Q: One glutamate stands out in this site, reaching from a target helix to the backbone of an antibody loop. The target is a type II toxin-antitoxin system RelE/ParE family toxin from Streptosporangiaceae, and the binder is an Fv.

Target sequence: MAFTIILGSKIAEEQVDSLTDSEFAALMEVYETLRLVPENGEKLKREAPDGSAIRMITHRGIEVIYHIVGHAVEVVIIRVNRFPT

Starting design: VH: QVQLVQSGAEVKKPGASVKVSCKASGYNFIKHDISWVRQAPGQGIEWMGWISGFSGTTNYAQKVQGRVTMTTDRSTSTAYMDLRSLRSDDTAVYYCARFPDPGSGYVRYDFAEVVWGQGTTVTVSS VL: DVVMTQSPLSLPVTLGQPASISCRSSQSLVGASGNTYLNWFQQRPGQSPRRLIYKASDRDSGVPDRFSGSGSGTDFTLKISRVEAEDVGFYYCMQDLQLPLTFGGGTKVEIK

Structure prediction before any mutation:
Amino acid sequence: MAFTIILGSKIAEEQVDSLTDSEFAALMEVYETLRLVPENGEKLKREAPDGSAIRMITHRGIEVIYHIVGHAVEVVIIRVNRFPT
Amino acid sequence: QVQLVQSGAEVKKPGASVKVSCKASGYNFIKHDISWVRQAPGQGIEWMGWISGFSGTTNYAQKVQGRVTMTTDRSTSTAYMDLRSLRSDDTAVYYCARFPDPGSGYVRYDFAEVVWGQGTTVTVSS
Amino acid sequence: DVVMTQSPLSLPVTLGQPASISCRSSQSLVGASGNTYLNWFQQRPGQSPRRLIYKASDRDSGVPDRFSGSGSGTDFTLKISRVEAEDVGFYYCMQDLQLPLTFGGGTKVEIK
Repeated sequence: MAFTIILGSKIAEEQVDSLTDSEFAALMEVYETLRLVPENGEKLKREAPDGSAIRMITHRGIEVIYHIVGHAVEVVIIRVNRFPT
Repeated sequence: QVQLVQSGAEVKKPGASVKVSCKASGYNFIKHDISWVRQAPGQGIEWMGWISGFSGTTNYAQKVQGRVTMTTDRSTSTAYMDLRSLRSDDTAVYYCARFPDPGSGYVRYDFAEVVWGQGTTVTVSS
Repeated sequence: DVVMTQSPLSLPVTLGQPASISCRSSQSLVGASGNTYLNWFQQRPGQSPRRLIYKASDRDSGVPDRFSGSGSGTDFTLKISRVEAEDVGFYYCMQDLQLPLTFGGGTKVEIK
């Protein structure tokens, strides 16, 4: 079963829009993980408003902050950050 | 501004093929999907399928499965829809559009602009 | 497939008067986040469609506030508070909860 990924805010959409093509390719690899096994991301100590754990995956200079809405089979992206490589 | 510009009208005989192009501008082509829809004269709108700008992955509506091929060319930011074995009931205006991706397998861009091409009239008559 | 049913098929209206278009889906369009994946499109004569409403009730950028959407679940309404001459054309609802994307049959709005 594959999860639907939702960019959770205009800020997240703008972050994705700002990525270079190489950074976007890295993000697409993260999206594959999120669609299939979103539980593999590192749990952070914070929760989303619905009480679900906020999680993080880092990959090739991209940091993705998200939470899982399991009953809807959805992953909600909170932030897509880049960092120096 | 985001813009989709399609190729010109086509007149075809039954059994022929048509290939419609859709040139995108004003955004990073690989970050979005392109859907194709059609509208027969005096009829509603029918979704035909979509193609990922990133991977070229496709999903076709069952009614046209086996007769349609969608492709992209990243270097020209252009999507193509090739419909084969044309029948008279394929007569329609064909549109490309950038929709919020409704789980095209991946990602919904709820805040992204929805853009339609200007349409390409395809007439199939003997 | 999600079946989208619009009514009426034809809606003659008087300029300056309200108009209302109904759309029903064969299943709920509410996703997990609570968003309702129902869109309204306007197609003026000779033009490509443009989106008016998304998420059942949110107006798209540049859409006049005389257009409003309401409803949830399976029953939706597009309202035009005061019809103007430029509002003539076809209106379609569309669901984008799941593939295939499906549209209502359309409603022709015309001035009587």

How do they meet?

A: That glutamate is E13. Binder residues carry VH or VL, numbered sequentially along each chain, and unprefixed residues are the target's. CDR-H3 hydrogen-bonds to E13 and pairs with the strand at I5 and L7. CDR-H1 and CDR-H2 cover the stretch from V16 to M28, while CDR-L1 sits by E74. All structures and effects on binding here are computed from a model's assessment of the interface, and none is measured.

Q: Call the best design so far the reference. What is the verdict on VH D110L?

A: Beneficial, by prediction, and it becomes the reference. This CDR-H3 position keeps its backbone hydrogen bond to E13, and leucine adds contact with I6. A nonpolar side chain probably suits that isoleucine better than a charged aspartate does.

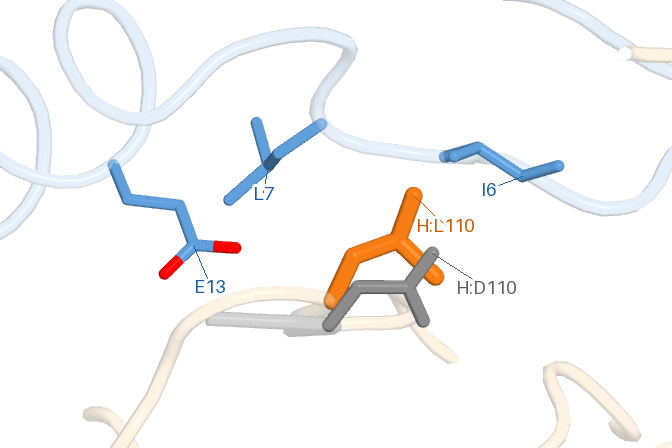
VH D110L beside I6, L7 and E13, with the old side chain gray, the new one orange and target residues blue. The close-ups each come from a single predicted structure, whose polar contacts are dashed; the discussion ignores those that don't recur across predictions.

Q: Is VH G105S + VH R108I worth pursuing?

A: No, it is predicted to bind far worse. Serine loses the backbone hydrogen bond from VH G105 to R35. Isoleucine keeps the strand pairing with I5 and L7 and touches T4 as well as I6. Either substitution could be responsible.

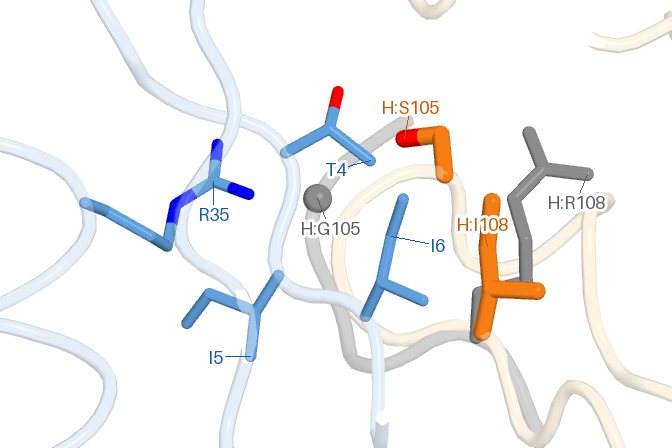
VH G105S + VH R108I with T4, I5, I6 and R35.

Q: Where does VH Y109H land relative to the reference?

A: On par in the prediction, so tyrosine stays. Histidine still lies against L7 and E13 and adds a hydrogen bond to E13, but the backbones of VH L110 and VH F111 lose theirs to it. The gains and losses may cancel.

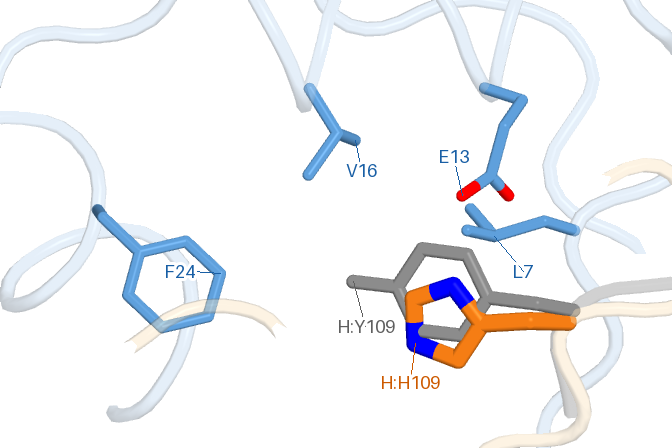
VH Y109H with L7, E13, V16 and F24.

Q: What does VL S33R do to affinity?

A: It lowers predicted affinity. The CDR-L1 serine only grazes I6 and E74, whereas arginine rests on V76. That new contact doesn't explain the decline.

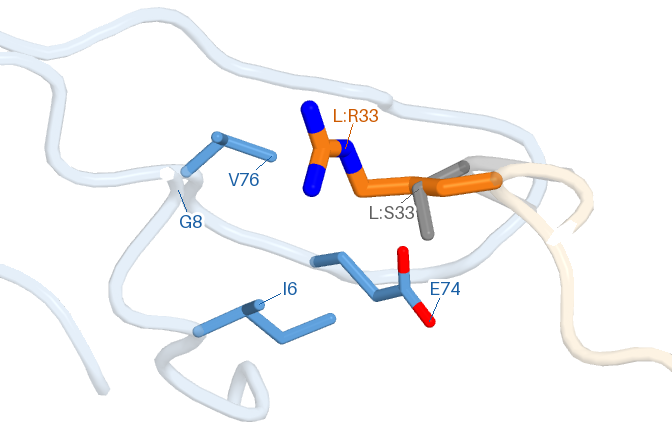
VL S33R with I6, G8, E74 and V76.

Q: Could VH K31F + VH F111S cost the binder some grip?

A: Yes, the modelled grip loosens greatly, and the binder can no longer be placed reliably. In the reference, VH K31 of CDR-H1 hydrogen-bonds to the backbone of V16, D17 and L19, while VH F111 covers S9, K10 and E13. Phenylalanine cannot donate the lysine's bonds and serine lacks the ring, so both are plausible causes.

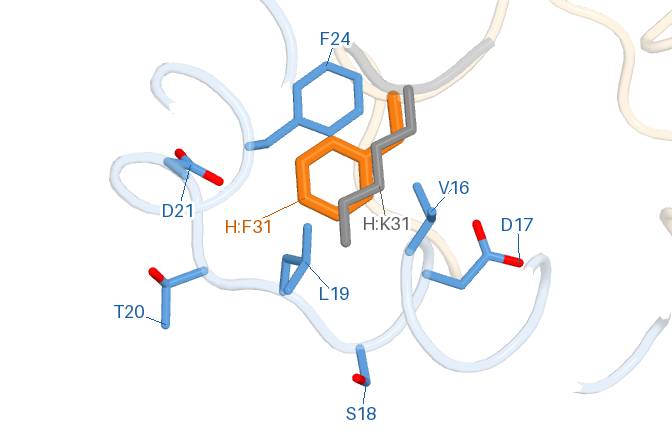
VH K31F with V16, D17, L19 and F24.

Q: Assume VH F111K + VH A112K is introduced. Is binding predicted to drop?

A: Yes, it is predicted to drop. VH K111 keeps the backbone bond to E13 but loses the ring's packing, and VH K112 loses the alanine's backbone bond to E13. Lysines near a glutamate look attractive, yet neither forms a salt bridge with it.

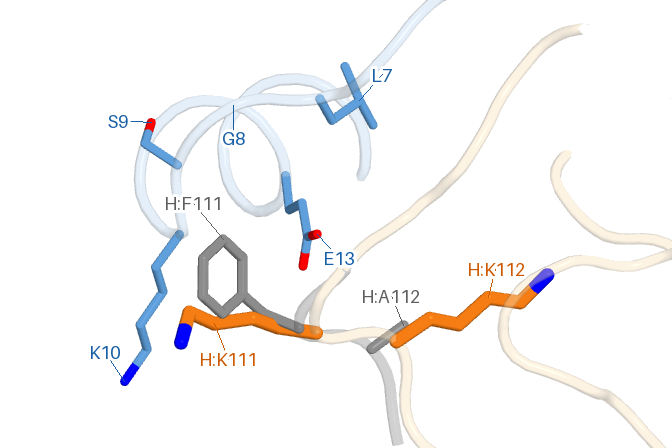
VH F111K + VH A112K with S9, K10 and E13.

Q: What is the verdict on VH I30K + VH F111K?

A: Strongly detrimental in the prediction. The reference sets VH I30 against D21 and F24, and VH F111 against S9, K10 and E13. Disturbing both patches may be too much, but the variant's placement is too uncertain to read new contacts.

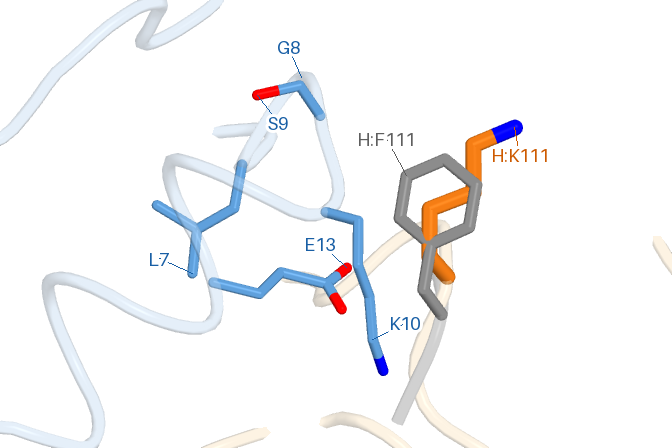
VH F111K with G8, S9, K10 and E13.

Q: Is VH R108K + VL Y37H worth pursuing?

A: Not for binding, which is predicted to stay about level, so the reference stands. Lysine keeps the pairing with I5 and L7 and adds contact with T4, while histidine gives up the tyrosine's faint touch on I6. The pairing uses backbone atoms, which probably explains why it survives different side chains.

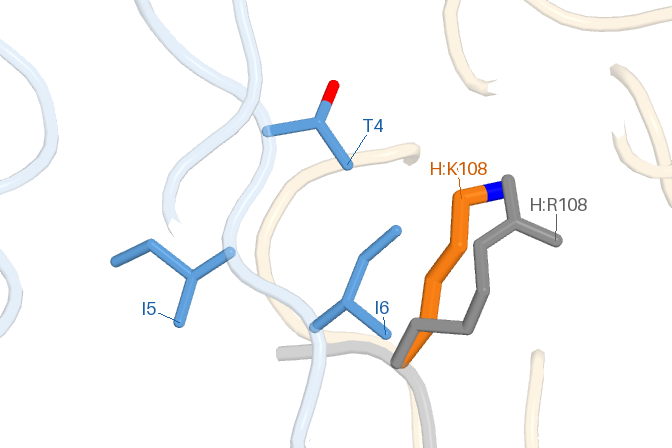
VH R108K with T4, I5 and I6.

Q: Where does VH F54Y + VH V107Y land?

A: Above the reference in predicted binding, so both are carried forward. VH V107 touches I5, L7 and Y31. Tyrosine keeps those, extends to L27, M28, L34 and I77, and hydrogen-bonds to the backbone of L27 and Y31, apparently filling a nonpolar pocket between strand and helix. In CDR-H2, VH Y54 stays on F24 and M28 but leaves A25. This round cannot divide the credit.

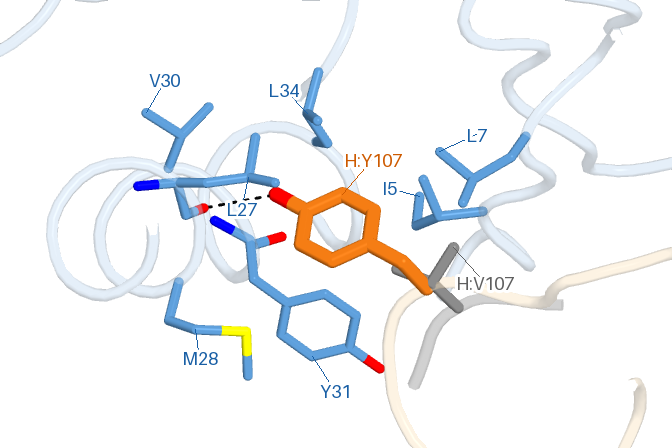
VH V107Y with I5, L7, L27, M28, Y31 and L34.

Q: What does VH Y106G + VH F111W do to affinity?

A: It raises predicted affinity, and the pair joins the reference. Glycine trades the tyrosine's packing against M28 and Y31 for a backbone hydrogen bond to Y31. Tryptophan keeps the phenylalanine's contacts and also reaches G8. Elsewhere, VH Y54 meets A25 and VL S33 gains a hydrogen bond to E74. The closer backbone, the broader ring or both may help.

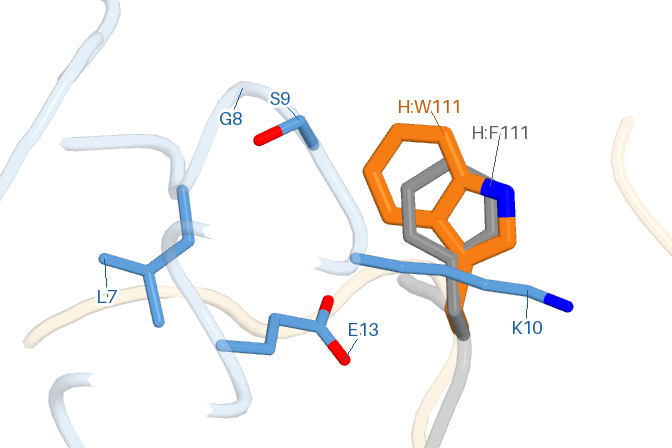
VH F111W with G8, S9, K10 and E13.

Q: Could VH P100T cost some grip?

A: Yes, the predicted grip loosens. Neither residue has a lasting contact with the target, yet VH G106 switches its bond from Y31 to I5, and VH Y107 loses its L7 contact and its bond to L27. Proline may help shape CDR-H3 from a distance.

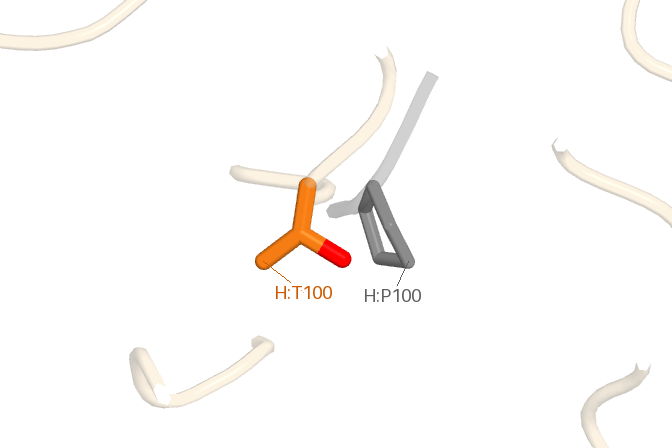
VH P100T, with no target residue close enough to draw.

Q: Suppose VH G103L + VH G105Y goes in. Is binding expected to drop?

A: Yes, it is expected to drop sharply. Both glycines brush Y31, and VH G105 also brushes M28. Leucine instead skims T4, and tyrosine R35. Such faint contacts explain little, though the loop may need glycine's small size or flexibility.

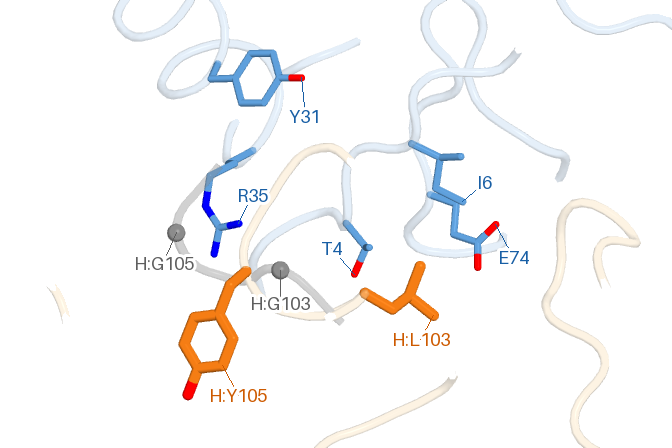
VH G103L + VH G105Y with T4, Y31 and R35.

Q: What is the verdict on VH P102F + VH Y107V?

A: Highly detrimental, as modelled. Valine retains I5, L7 and Y31 but loses L27, M28, I77 and the tyrosine's hydrogen bonds. Phenylalanine loses the proline's light touch on T4, and VH G106 lets go of Y31. An underfilled pocket is a likely cause, but the proline substitution may contribute.

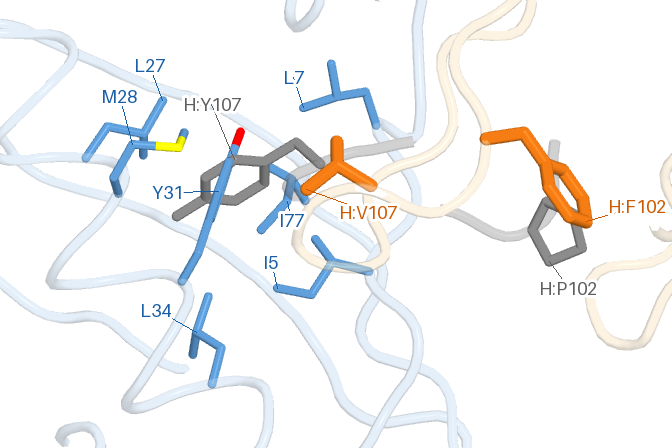
VH P102F + VH Y107V with I5, L7, L27, M28, Y31 and I77.

Q: Is VH G105P worth pursuing?

A: No, predicted binding is far worse. The position's slight contact moves from M28 and Y31 to R35. VH G106 loses its bond to Y31, and VH Y107 loses both packing and bonding with L27. Proline's constrained backbone seems to pull its neighbors out of place.

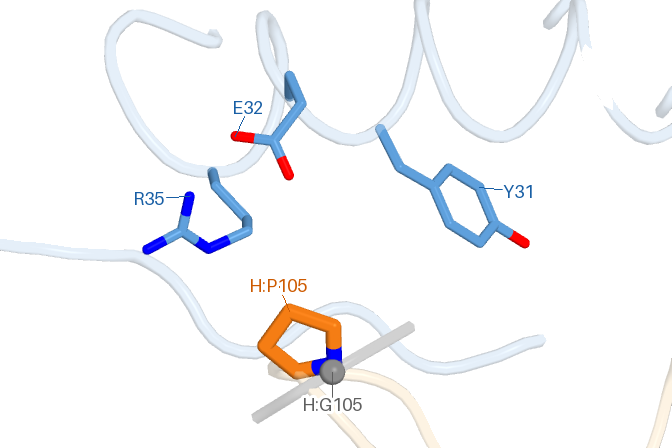
VH G105P with Y31, E32 and R35.

Q: Where does VH D101G land?

A: Far below the reference in the prediction. Neither aspartate nor glycine steadily touches the target. As with VH P100T, VH G106 turns from Y31 to I5, while VH Y107 loses L7 and its bond to L27. The aspartate may therefore support the loop's conformation.

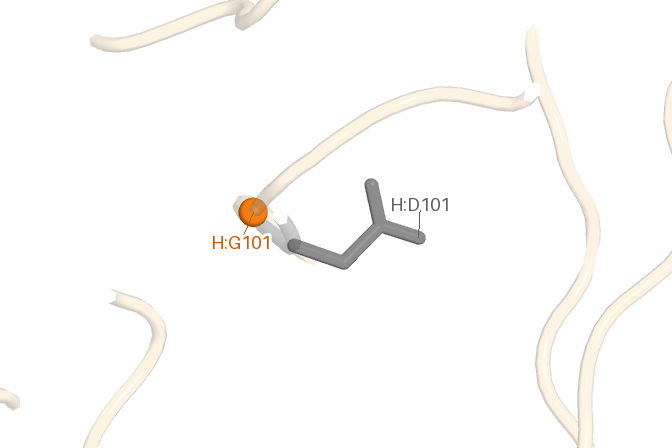
VH D101G, with no target residue near enough to show.

Q: What does VH P100T + VH G105P do to affinity?

A: It lowers computed affinity greatly. Threonine stays clear of the target, while VH P105 settles against R35 and makes a backbone hydrogen bond to it. That apparently cannot repay the lost bond from VH G106 to Y31 and the reduced contact of VH Y107 with L7 and L27.

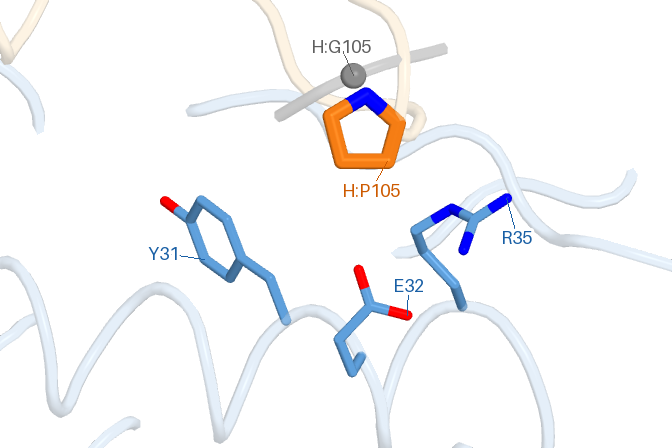
VH G105P beside Y31, E32 and R35.

Q: Could VH G105S + VH G106V cost some grip?

A: Yes, the modelled grip loosens. Serine grazes M28 and Y31 much as glycine does. Valine gains packing against M28 but gives up the backbone bond to Y31, which may be a poor trade, although this round doesn't isolate it.

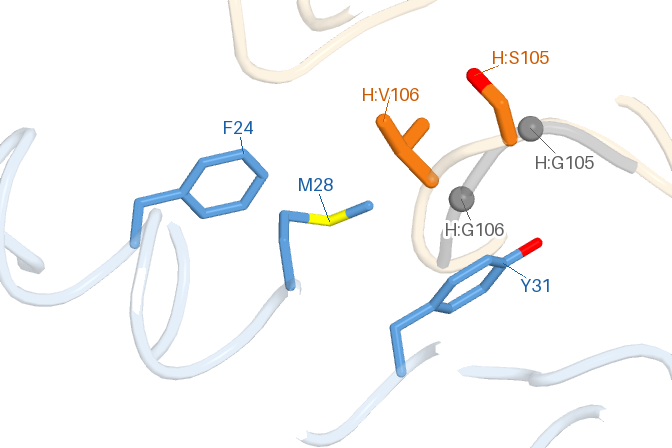
VH G105S + VH G106V with F24, M28 and Y31.

Q: Assume VH Y54F is introduced. Is binding predicted to drop?

A: Yes, it is predicted to drop a long way. Both rings lie against F24, A25 and M28, so the contacts don't explain it. Only the hydroxyl is removed, which suggests that it matters here and cautions against crediting the earlier paired gain to VH V107Y alone.

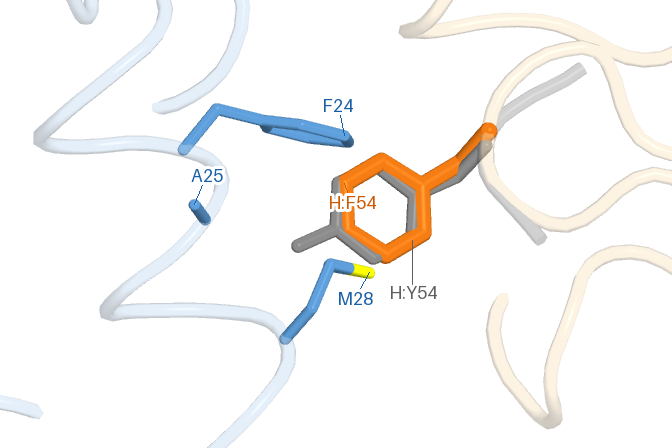
VH Y54F with F24, A25 and M28.

Q: Which design comes out best overall?

A: The one carrying VH D110L + VH F54Y + VH V107Y + VH Y106G + VH F111W. It is predicted to bind far better than the start, with a confidently modelled interface.

Its sequence: VH: QVQLVQSGAEVKKPGASVKVSCKASGYNFIKHDISWVRQAPGQGIEWMGWISGYSGTTNYAQKVQGRVTMTTDRSTSTAYMDLRSLRSDDTAVYYCARFPDPGSGGYRYLWAEVVWGQGTTVTVSS VL: DVVMTQSPLSLPVTLGQPASISCRSSQSLVGASGNTYLNWFQQRPGQSPRRLIYKASDRDSGVPDRFSGSGSGTDFTLKISRVEAEDVGFYYCMQDLQLPLTFGGGTKVEIK

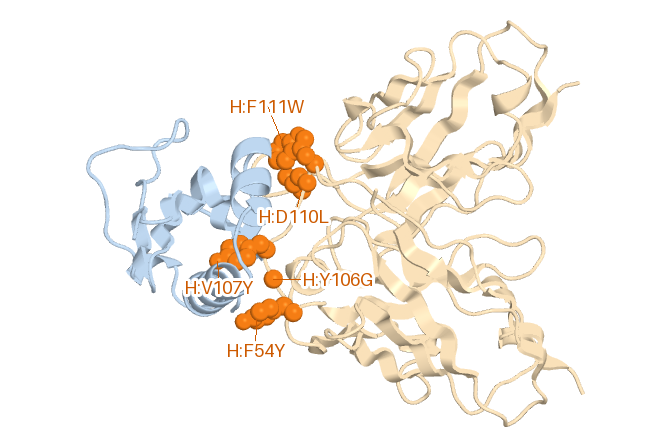
The whole final complex, with the target pale blue, the binder pale orange and side chains that differ from the start as orange spheres.

Q: What does this target want from a binder?

A: The predictions favor a CDR-H3 that pairs with I5 and L7 through the backbone of VH R108, where lysine also seems tolerated, and presents the backbone of VH 110 to 112 to E13. Around that frame they favor tyrosine at VH 107 between strand and helix, nonpolar leucine at VH 110 against I6, and a large aromatic at VH 111 over G8 to K10. The evidence for VH 107 and VH 111 comes from paired substitutions.

Along the helical face, they favor tyrosine over phenylalanine at VH 54. The best design also retains VH N28 bonded to D21, VH I30 against D21 and F24, and VH K31 bonded to the target backbone, with the small VL A32 and VL S33 beside E74.

They disfavor arginine at VL 33, the combinations that put lysine or serine at VH 111, and those that add bulk or rigidity at the glycines VH 103, 105 and 106. They also favor keeping VH P100 and VH D101, which make no steady contact with the target but appear to position the residues that do.